The starting design is a 73-residue minibinder whose two helices lie across the strands and adjoining loops of a DUF503 domain-containing protein from a Candidatus Acetothermia bacterium. All structures and binding outcomes described here are computed, not measured.

Target sequence: MHIRLLEVRLRLYRVANIKERRSVVEGLVARLRRQFNVSVAEIPSQERDLVILALVNVSSDGAYAEGMMEEIVEKLQGSREFYLEDHKLEVF

Starting binder: DERRRRLEEQNRAREEAVEEAFERFRRAIERARRRSSSAEEAERLIAEAARTLARRLEEIAREYERKYEELLA

The predicted pose of the binder on its target:
């Protein structure tokens, strides 16, 4: 059994106000939770145009879980709202 | 100035709370692996730990957003 923690740093193209930022983050988190078997939360930061997410998967099927994490990273690269600045995967 | 100093203190506290939340998560994983009598029990406990981490991160985000707004009011 392995636990995968994916941390992603997303840089928003536009940050007009806090309400718009929250809408983008909440929408993304909801979509990720629906599409993938992950727990998702925002890691708070001080930069308004930076969104950091923690995604956690617990799975006994390592190949499936790894493929899922790769799919998440690819999905995050195709947005019009932000770009993926960096990501880090930790396996325990 | 005083406002900037307080903002720096709040940022440091936020970072510490986040670090602590992740440390608690890692320790919960270690406990689940050591103490569980089956792989299924370990998976349940670790999944619960992940949900606890997510809840805690959301609490920290809301708390420090409020403190930031109060400091700038």
């Amino acid at each position: 059994m392995h636990i995968r923690l994916l941390e992603v740093r997303l840089r928003l193209y536009r940050v007009a106000n806090i309400k718009e930022r929250r809408s983008v983050v909440e929408g993304l988190v909801a979509r990720l939770r629906r599409q993938f078997n992950v727990s998702v939360a925002e890691i708070p930061s001080q930069e308004r145009d930076l969104v950091i997410l923690a995604l956690v998967n617990v799975s006994s099927d390592g190949a499936y879980a790894e493929g899922m994490m790769e799919e998440i990273v690819e999905k995050l690269q195709g947005s019009r709202e932000f770009y993926l600045e960096d990501h880090k995967l930790e396996v325990f | 100035d005083e406002r900037r100093r307080r903002l720096e203190e709040q940022n440091r506290a936020r970072e510490e709370a986040v670090e602590e939340a992740f440390e608690r998560f890692r320790r919960a994983i270690e406990r689940a692996r050591r103490r569980s009598s089956s792989a299924e029990e370990a998976e349940r406990l670790i999944a619960e730990a992940a949900r606890t981490l997510a809840r805690r991160l959301e609490e920290i985000a809301r708390e420090y957003e409020r403190k930031y707004e109060e400091l700038l009011a």

The binder's first helix runs from the target's Pro44 loop to its terminal Phe92. The second crosses target Met1, Val58, Val56 and Ala41 on its way back to that loop. Each trial is compared with the reference, the best design so far.

The first trial, E23Q, changes a first-helix glutamate that has no steady target contact. The variant ranks better and becomes the reference. Gln23 makes no steady contact either, although binder Glu43 now packs against target Val58. The contacts offer no direct explanation.

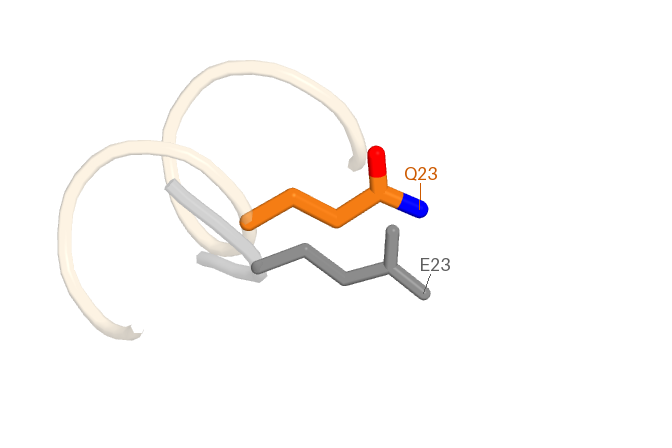
E23Q, with no target residue near enough to draw; close-ups show old side chains in gray, new ones in orange and target residues in blue. Each close-up shows one of several predicted models, with close polar atoms joined by dashes; the text goes by what most predictions agree on, which may be fewer bonds.

E65L replaces a second-helix glutamate that rests against target Ile18 and forms a salt bridge with target Arg22. Predicted affinity falls sharply, and the binder cannot be placed reliably. Leucine could suit Ile18 but cannot pair with arginine, which suggests that the charge matters.

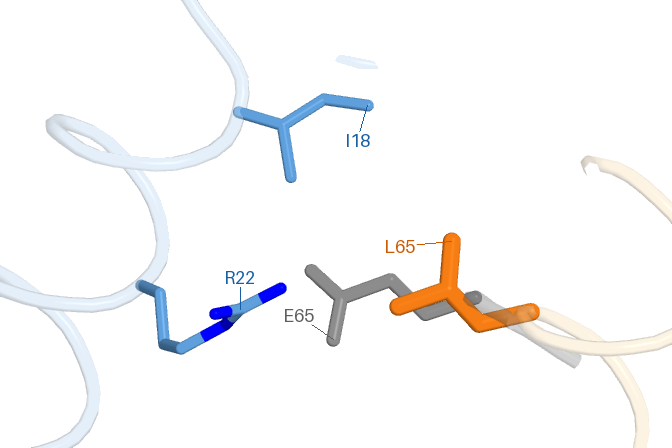
E65L beside target Ile18 and Arg22.

E58K reverses the charge of the second helix's salt-bridge partner for target Arg33. This variant ranks far worse, with no dependable binding mode. The likely cause is that an attraction becomes a repulsion between two positive side chains.

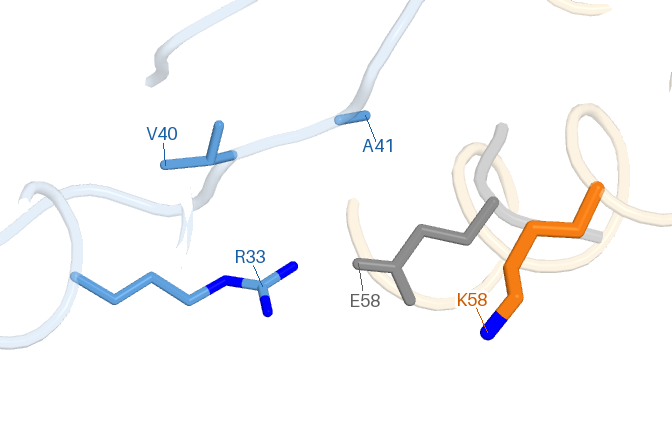
E58K with target Arg33, Val40 and Ala41.

R33K alters the binder's own Arg33, which hydrogen-bonds to the backbone of target Phe92. The mutation is predicted to destabilize the complex greatly. Lysine keeps that bond, while one between the backbone of binder Ala50 and target Ser39 disappears. A shift in seating is possible, but the local contacts do not explain so large a penalty.

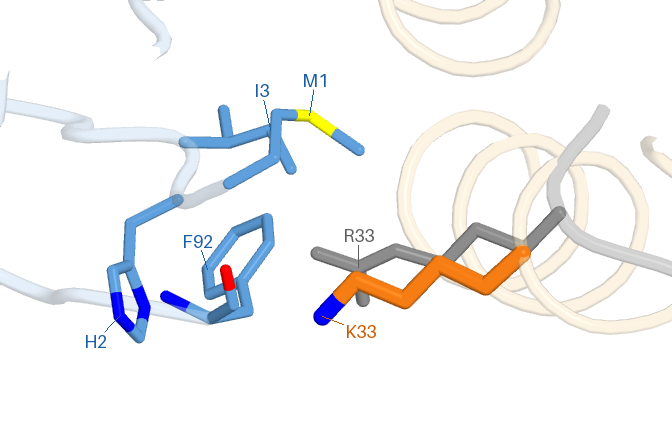
R33K among target Met1, His2, Ile3 and Phe92.

In N11S/R26Y/L57M, the original asparagine touches target Gln46, the arginine pairs with target Glu90, and the leucine lies against target Ala41. The combination comes out far behind in the prediction, and its placement is uncertain. Tyrosine cannot maintain the salt bridge, a plausible cost that cannot be separated from the other mutations.

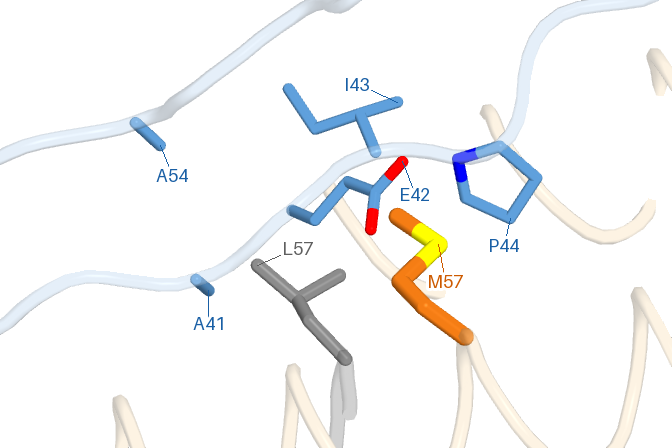
L57M near target Ala41, Ile43, Pro44 and Ala54.

N11H/F25M/E43D changes binder Asn11 again, along with Phe25, which contacts target Val56, and Glu43, which contacts target Met1 and Val58. It underperforms badly in silico and yields no trustworthy arrangement. Losing the aromatic ring or shortening residue 43 might loosen the packing on the strands, though histidine could also contribute.

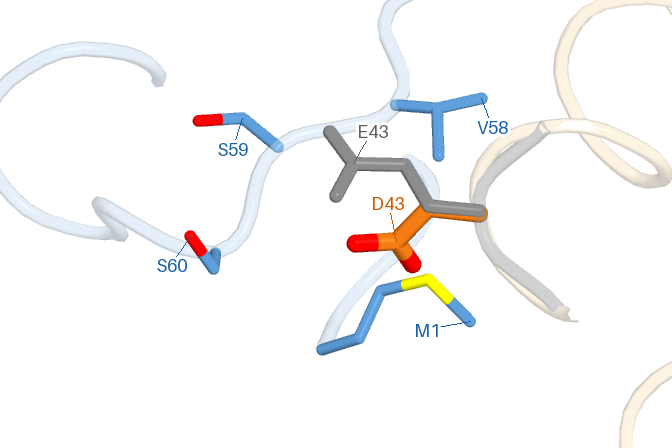
E43D, laid onto the earlier design's pose, with target Met1, Val58, Ser59 and Ser60.

R14I/I29L/E58Q involves both helices. Binder Arg14 lies along target Pro44 and Ser45 and hydrogen-bonds to the Pro44 backbone, Ile29 touches target Ile3 and Phe92, and Glu58 pairs with target Arg33. Predicted affinity drops steeply, leaving the orientation unresolved. Isoleucine cannot donate the side-chain hydrogen bond, and glutamine lacks the charge. Harm from the latter would agree with E58K, but is not isolated here.

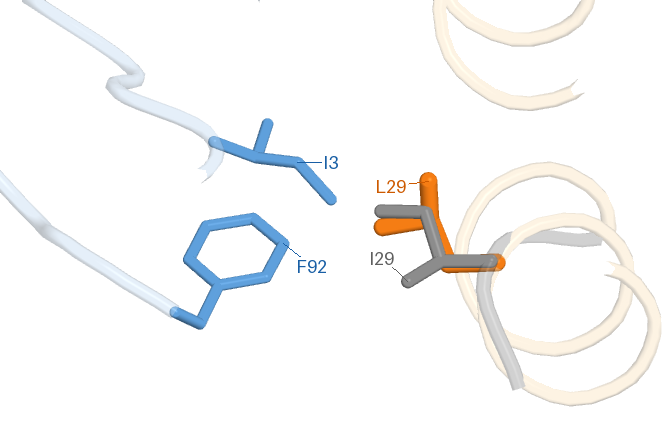
I29L, superimposed on the earlier design's pose, beside target Ile3 and Phe92.

I46E/R51E/A54L lies entirely in the second helix. Binder Ile46 packs against target Met1, Ile3 and Val58, while Arg51 grazes target Ser39 and Ala54 skims target Ser39 through Ala41. The variant ranks much worse. Glu46 retains only Ile3, Glu51 has no steady contact, and Leu54 presses against Ser39 through Ala41 and Val56. Binder Phe25 shifts from Val56 to Ile3, Ile29 leaves Phe92, and Arg14 loses its hydrogen bond. A charge on a nonpolar patch, or extra bulk at position 54, may have unsettled the fit.

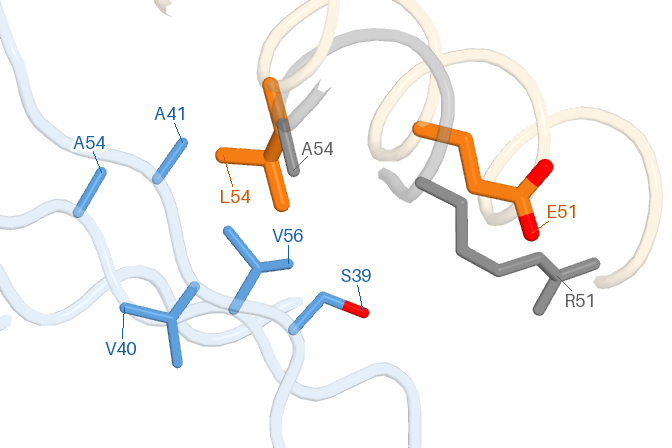
A54L and R51E with target Ser39, Val40, Ala41, Ala54 and Val56.

R14K/I29V makes conservative changes to the binder residues that meet the target's Pro44 loop and its Ile3 and Phe92. The pair is predicted to be strongly destabilizing, and no convincing docking emerges. Lysine keeps the charge but not arginine's hydrogen-bonding geometry, and valine has less reach than isoleucine. Either could be responsible.

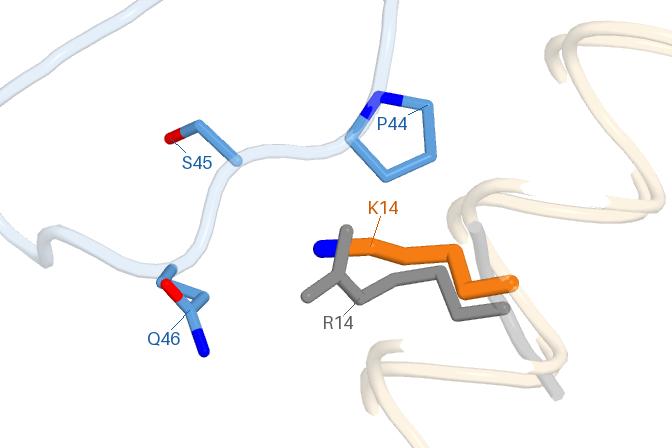
R14K beside target Pro44, Ser45 and Gln46.

R33P/A61L/E65R replaces the binder's hydrogen-bond donor to target Phe92, an alanine against target Pro44, and the glutamate at target Ile18 and Arg22. It falls far behind in the prediction, without a reliable placement. Proline disrupts helices, leucine may crowd the loop, and Arg65 would face another arginine, so several causes are plausible.

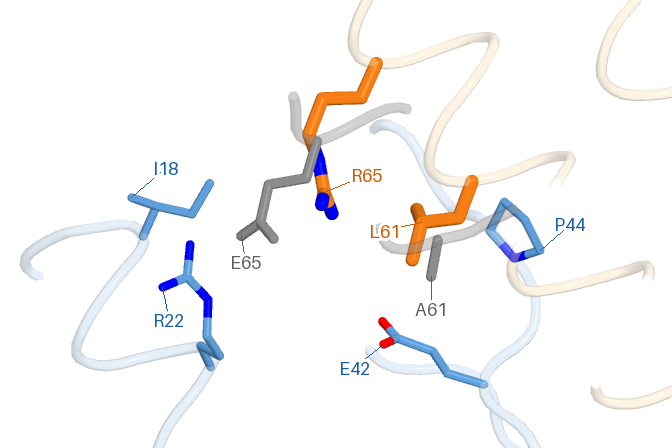
E65R and A61L with target Ile18, Arg22, Glu42 and Pro44.

A47Q lengthens a second-helix residue that only brushes target Val58. Predicted affinity rises, and the mutation is carried forward. Gln47 packs against the valine, while binder Glu43 loses that contact. Glutamine's methylene groups probably cover this nonpolar surface while its amide can stay in water.

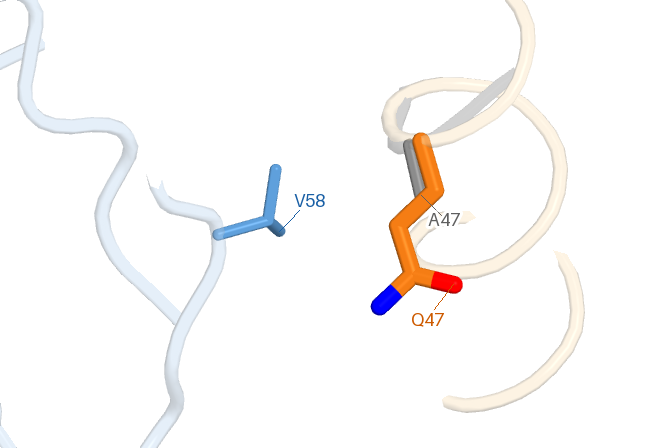
A47Q next to target Val58.

A39E/E43M acts near the start of the second helix, where Ala39 has no steady contact and Glu43 touches target Met1. The pair outperforms the reference in silico and is retained. Glu39 packs against Met1 and hydrogen-bonds to its backbone, and Met43 spans target Met1, Val58 and Ser59. Binder Arg33 and Ala42 also gain contact with Met1, and Glu69 reaches target Ile18. Fuller enclosure of the target's amino terminus is a likely benefit, though neither mutation is tested alone.

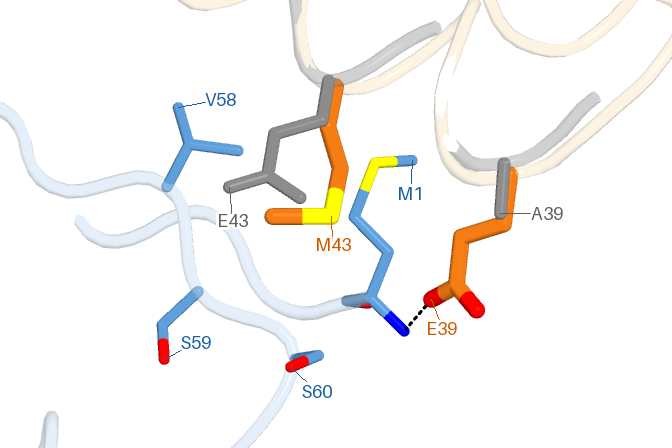
E43M and A39E around target Met1, Val58, Ser59 and Ser60.

Y68R replaces a tyrosine late in the second helix that just reaches target Arg48. Predicted affinity is about the same, so the reference stands. Arg68 sits near the like charge of Arg48, and target Gln46 trades contact with binder Arg14 for contact with Tyr64. Water may soften the repulsion at this edge of the interface.

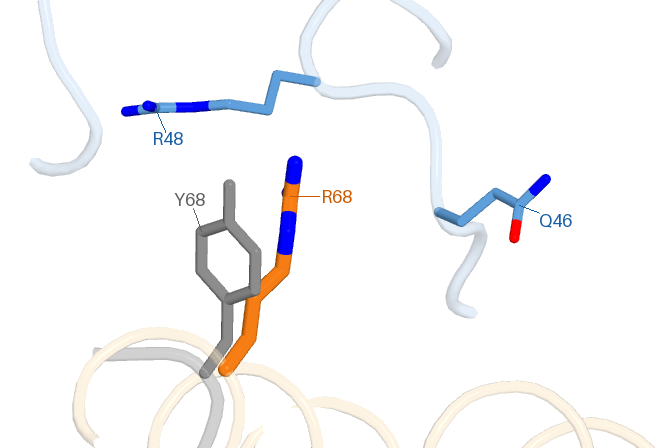
Y68R near target Gln46 and Arg48.

R14L/A42W changes the arginine lying along target Pro44, Ser45 and Gln46, and the alanine beside target Met1. The result ranks far worse. Leu14 keeps Pro44 and Ser45 but loses Gln46, while Trp42 spreads over target Met1, His2, Ile3 and Val58. Binder Arg33 leaves Met1, Glu39 loses its hydrogen bond, and Met43 leaves target Ser59. The large ring may displace useful neighbors, although losing Arg14 could matter as much.

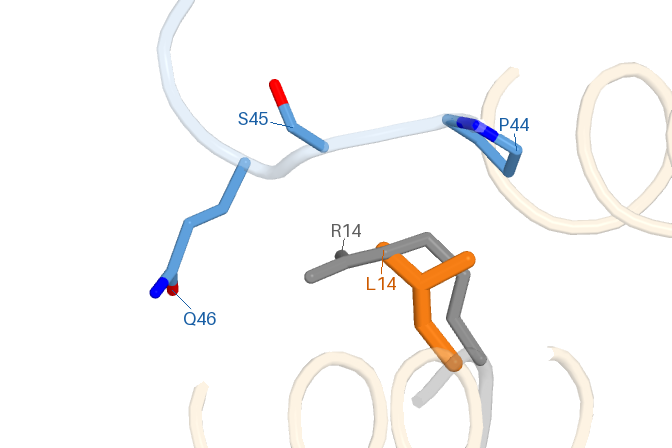
R14L beside target Pro44, Ser45 and Gln46.

In A13E/I46V/I60L, binder Ala13 has no steady contact, Ile46 covers target Met1, Ile3 and Val58, and Ile60 meets target Pro44. This combination comes out ahead in the prediction and becomes the reference. Glu13 stays clear of the target, Val46 and Leu60 keep their predecessors' partners, and binder Ala61 gains target Glu42. Subtly improved nonpolar fit is possible, but the contacts single out no mutation.

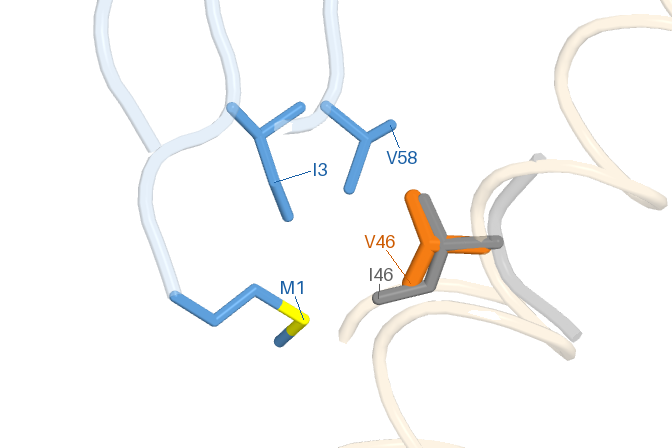
I46V against target Met1, Ile3 and Val58.

Y68R is tried on this new reference, where the tyrosine lightly touches target Gln46 and Arg48. The ranking is essentially unchanged, and tyrosine stays. Arg68 now hydrogen-bonds to the Gln46 backbone, but an exposed bond may gain little over bonding to water.

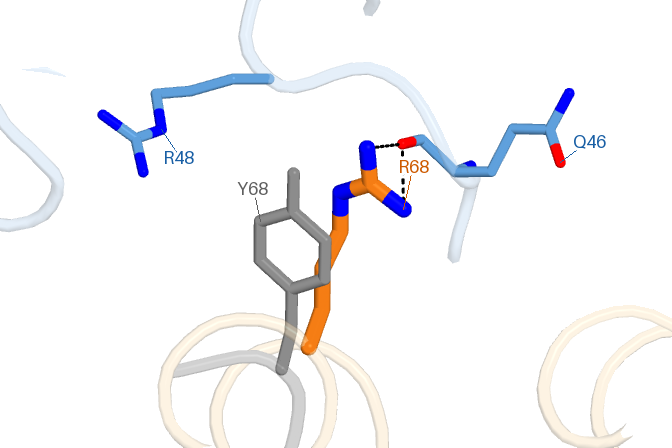
Y68R with target Gln46 and Arg48.

R33Q changes the binder arginine that now contacts target Met1 as well as hydrogen-bonding to the Phe92 backbone. The variant comes out level in the prediction and is not adopted. Gln33 keeps Met1 but loses the bond, which therefore seems dispensable here. The earlier lysine kept that bond yet fared poorly, so it cannot explain both results, and the surrounding mutations may matter.

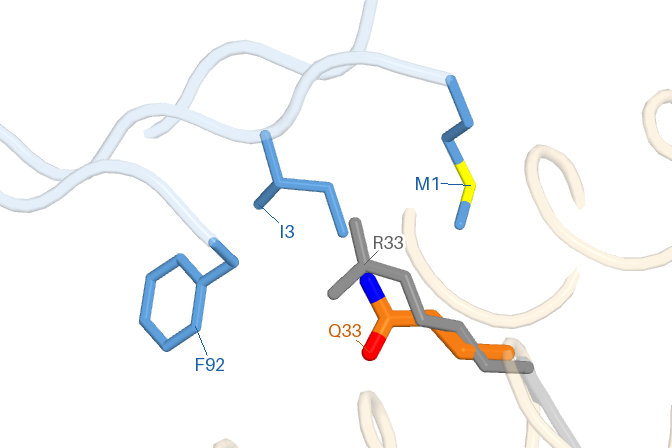
R33Q among target Met1, Ile3 and Phe92.

The best design carries A13E/E23Q/A39E/E43M/I46V/A47Q/I60L. It ranks far better than the start, and its interface is predicted with confidence.

Final binder: DERRRRLEEQNREREEAVEEAFQRFRRAIERARRRSSSEEEAMRLVQEAARTLARRLEELAREYERKYEELLA

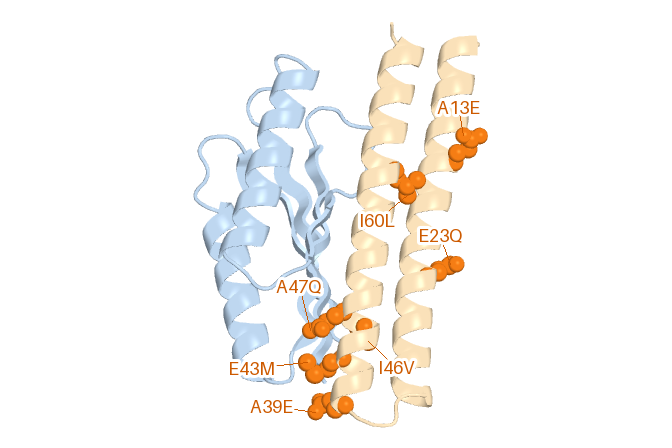
The final complex, with the target in pale blue, the binder in pale orange and side chains that differ from the start as orange spheres.

Against this target, the predictions favor nonpolar packing on the strands, flanked by complementary charges. Binder Phe22, Phe25, Ile29, Val46, Ala50 and Leu57 cover the surface formed by target Ile3, Leu5, Ala41, Ile43, Val56, Val58 and Phe92. Long side chains suit the region around target Met1 and Val58, with glutamine at binder position 47 and the combination of Glu39 and Met43.

The clearest preferences are for acidic residues at binder positions 58 and 65, facing target Arg33 and Arg22. Evidence from combined mutations also supports keeping binder Arg14 at the Pro44 loop and Arg26 opposite target Glu90. Position 68 accepts tyrosine or arginine, and position 33 accepts arginine or, in the final background, glutamine. The predictions argue against removing the salt bridges or placing lysine or proline at 33 and, less certainly, against a charge at 46 or bulky replacements for the alanines at 42, 54 and 61.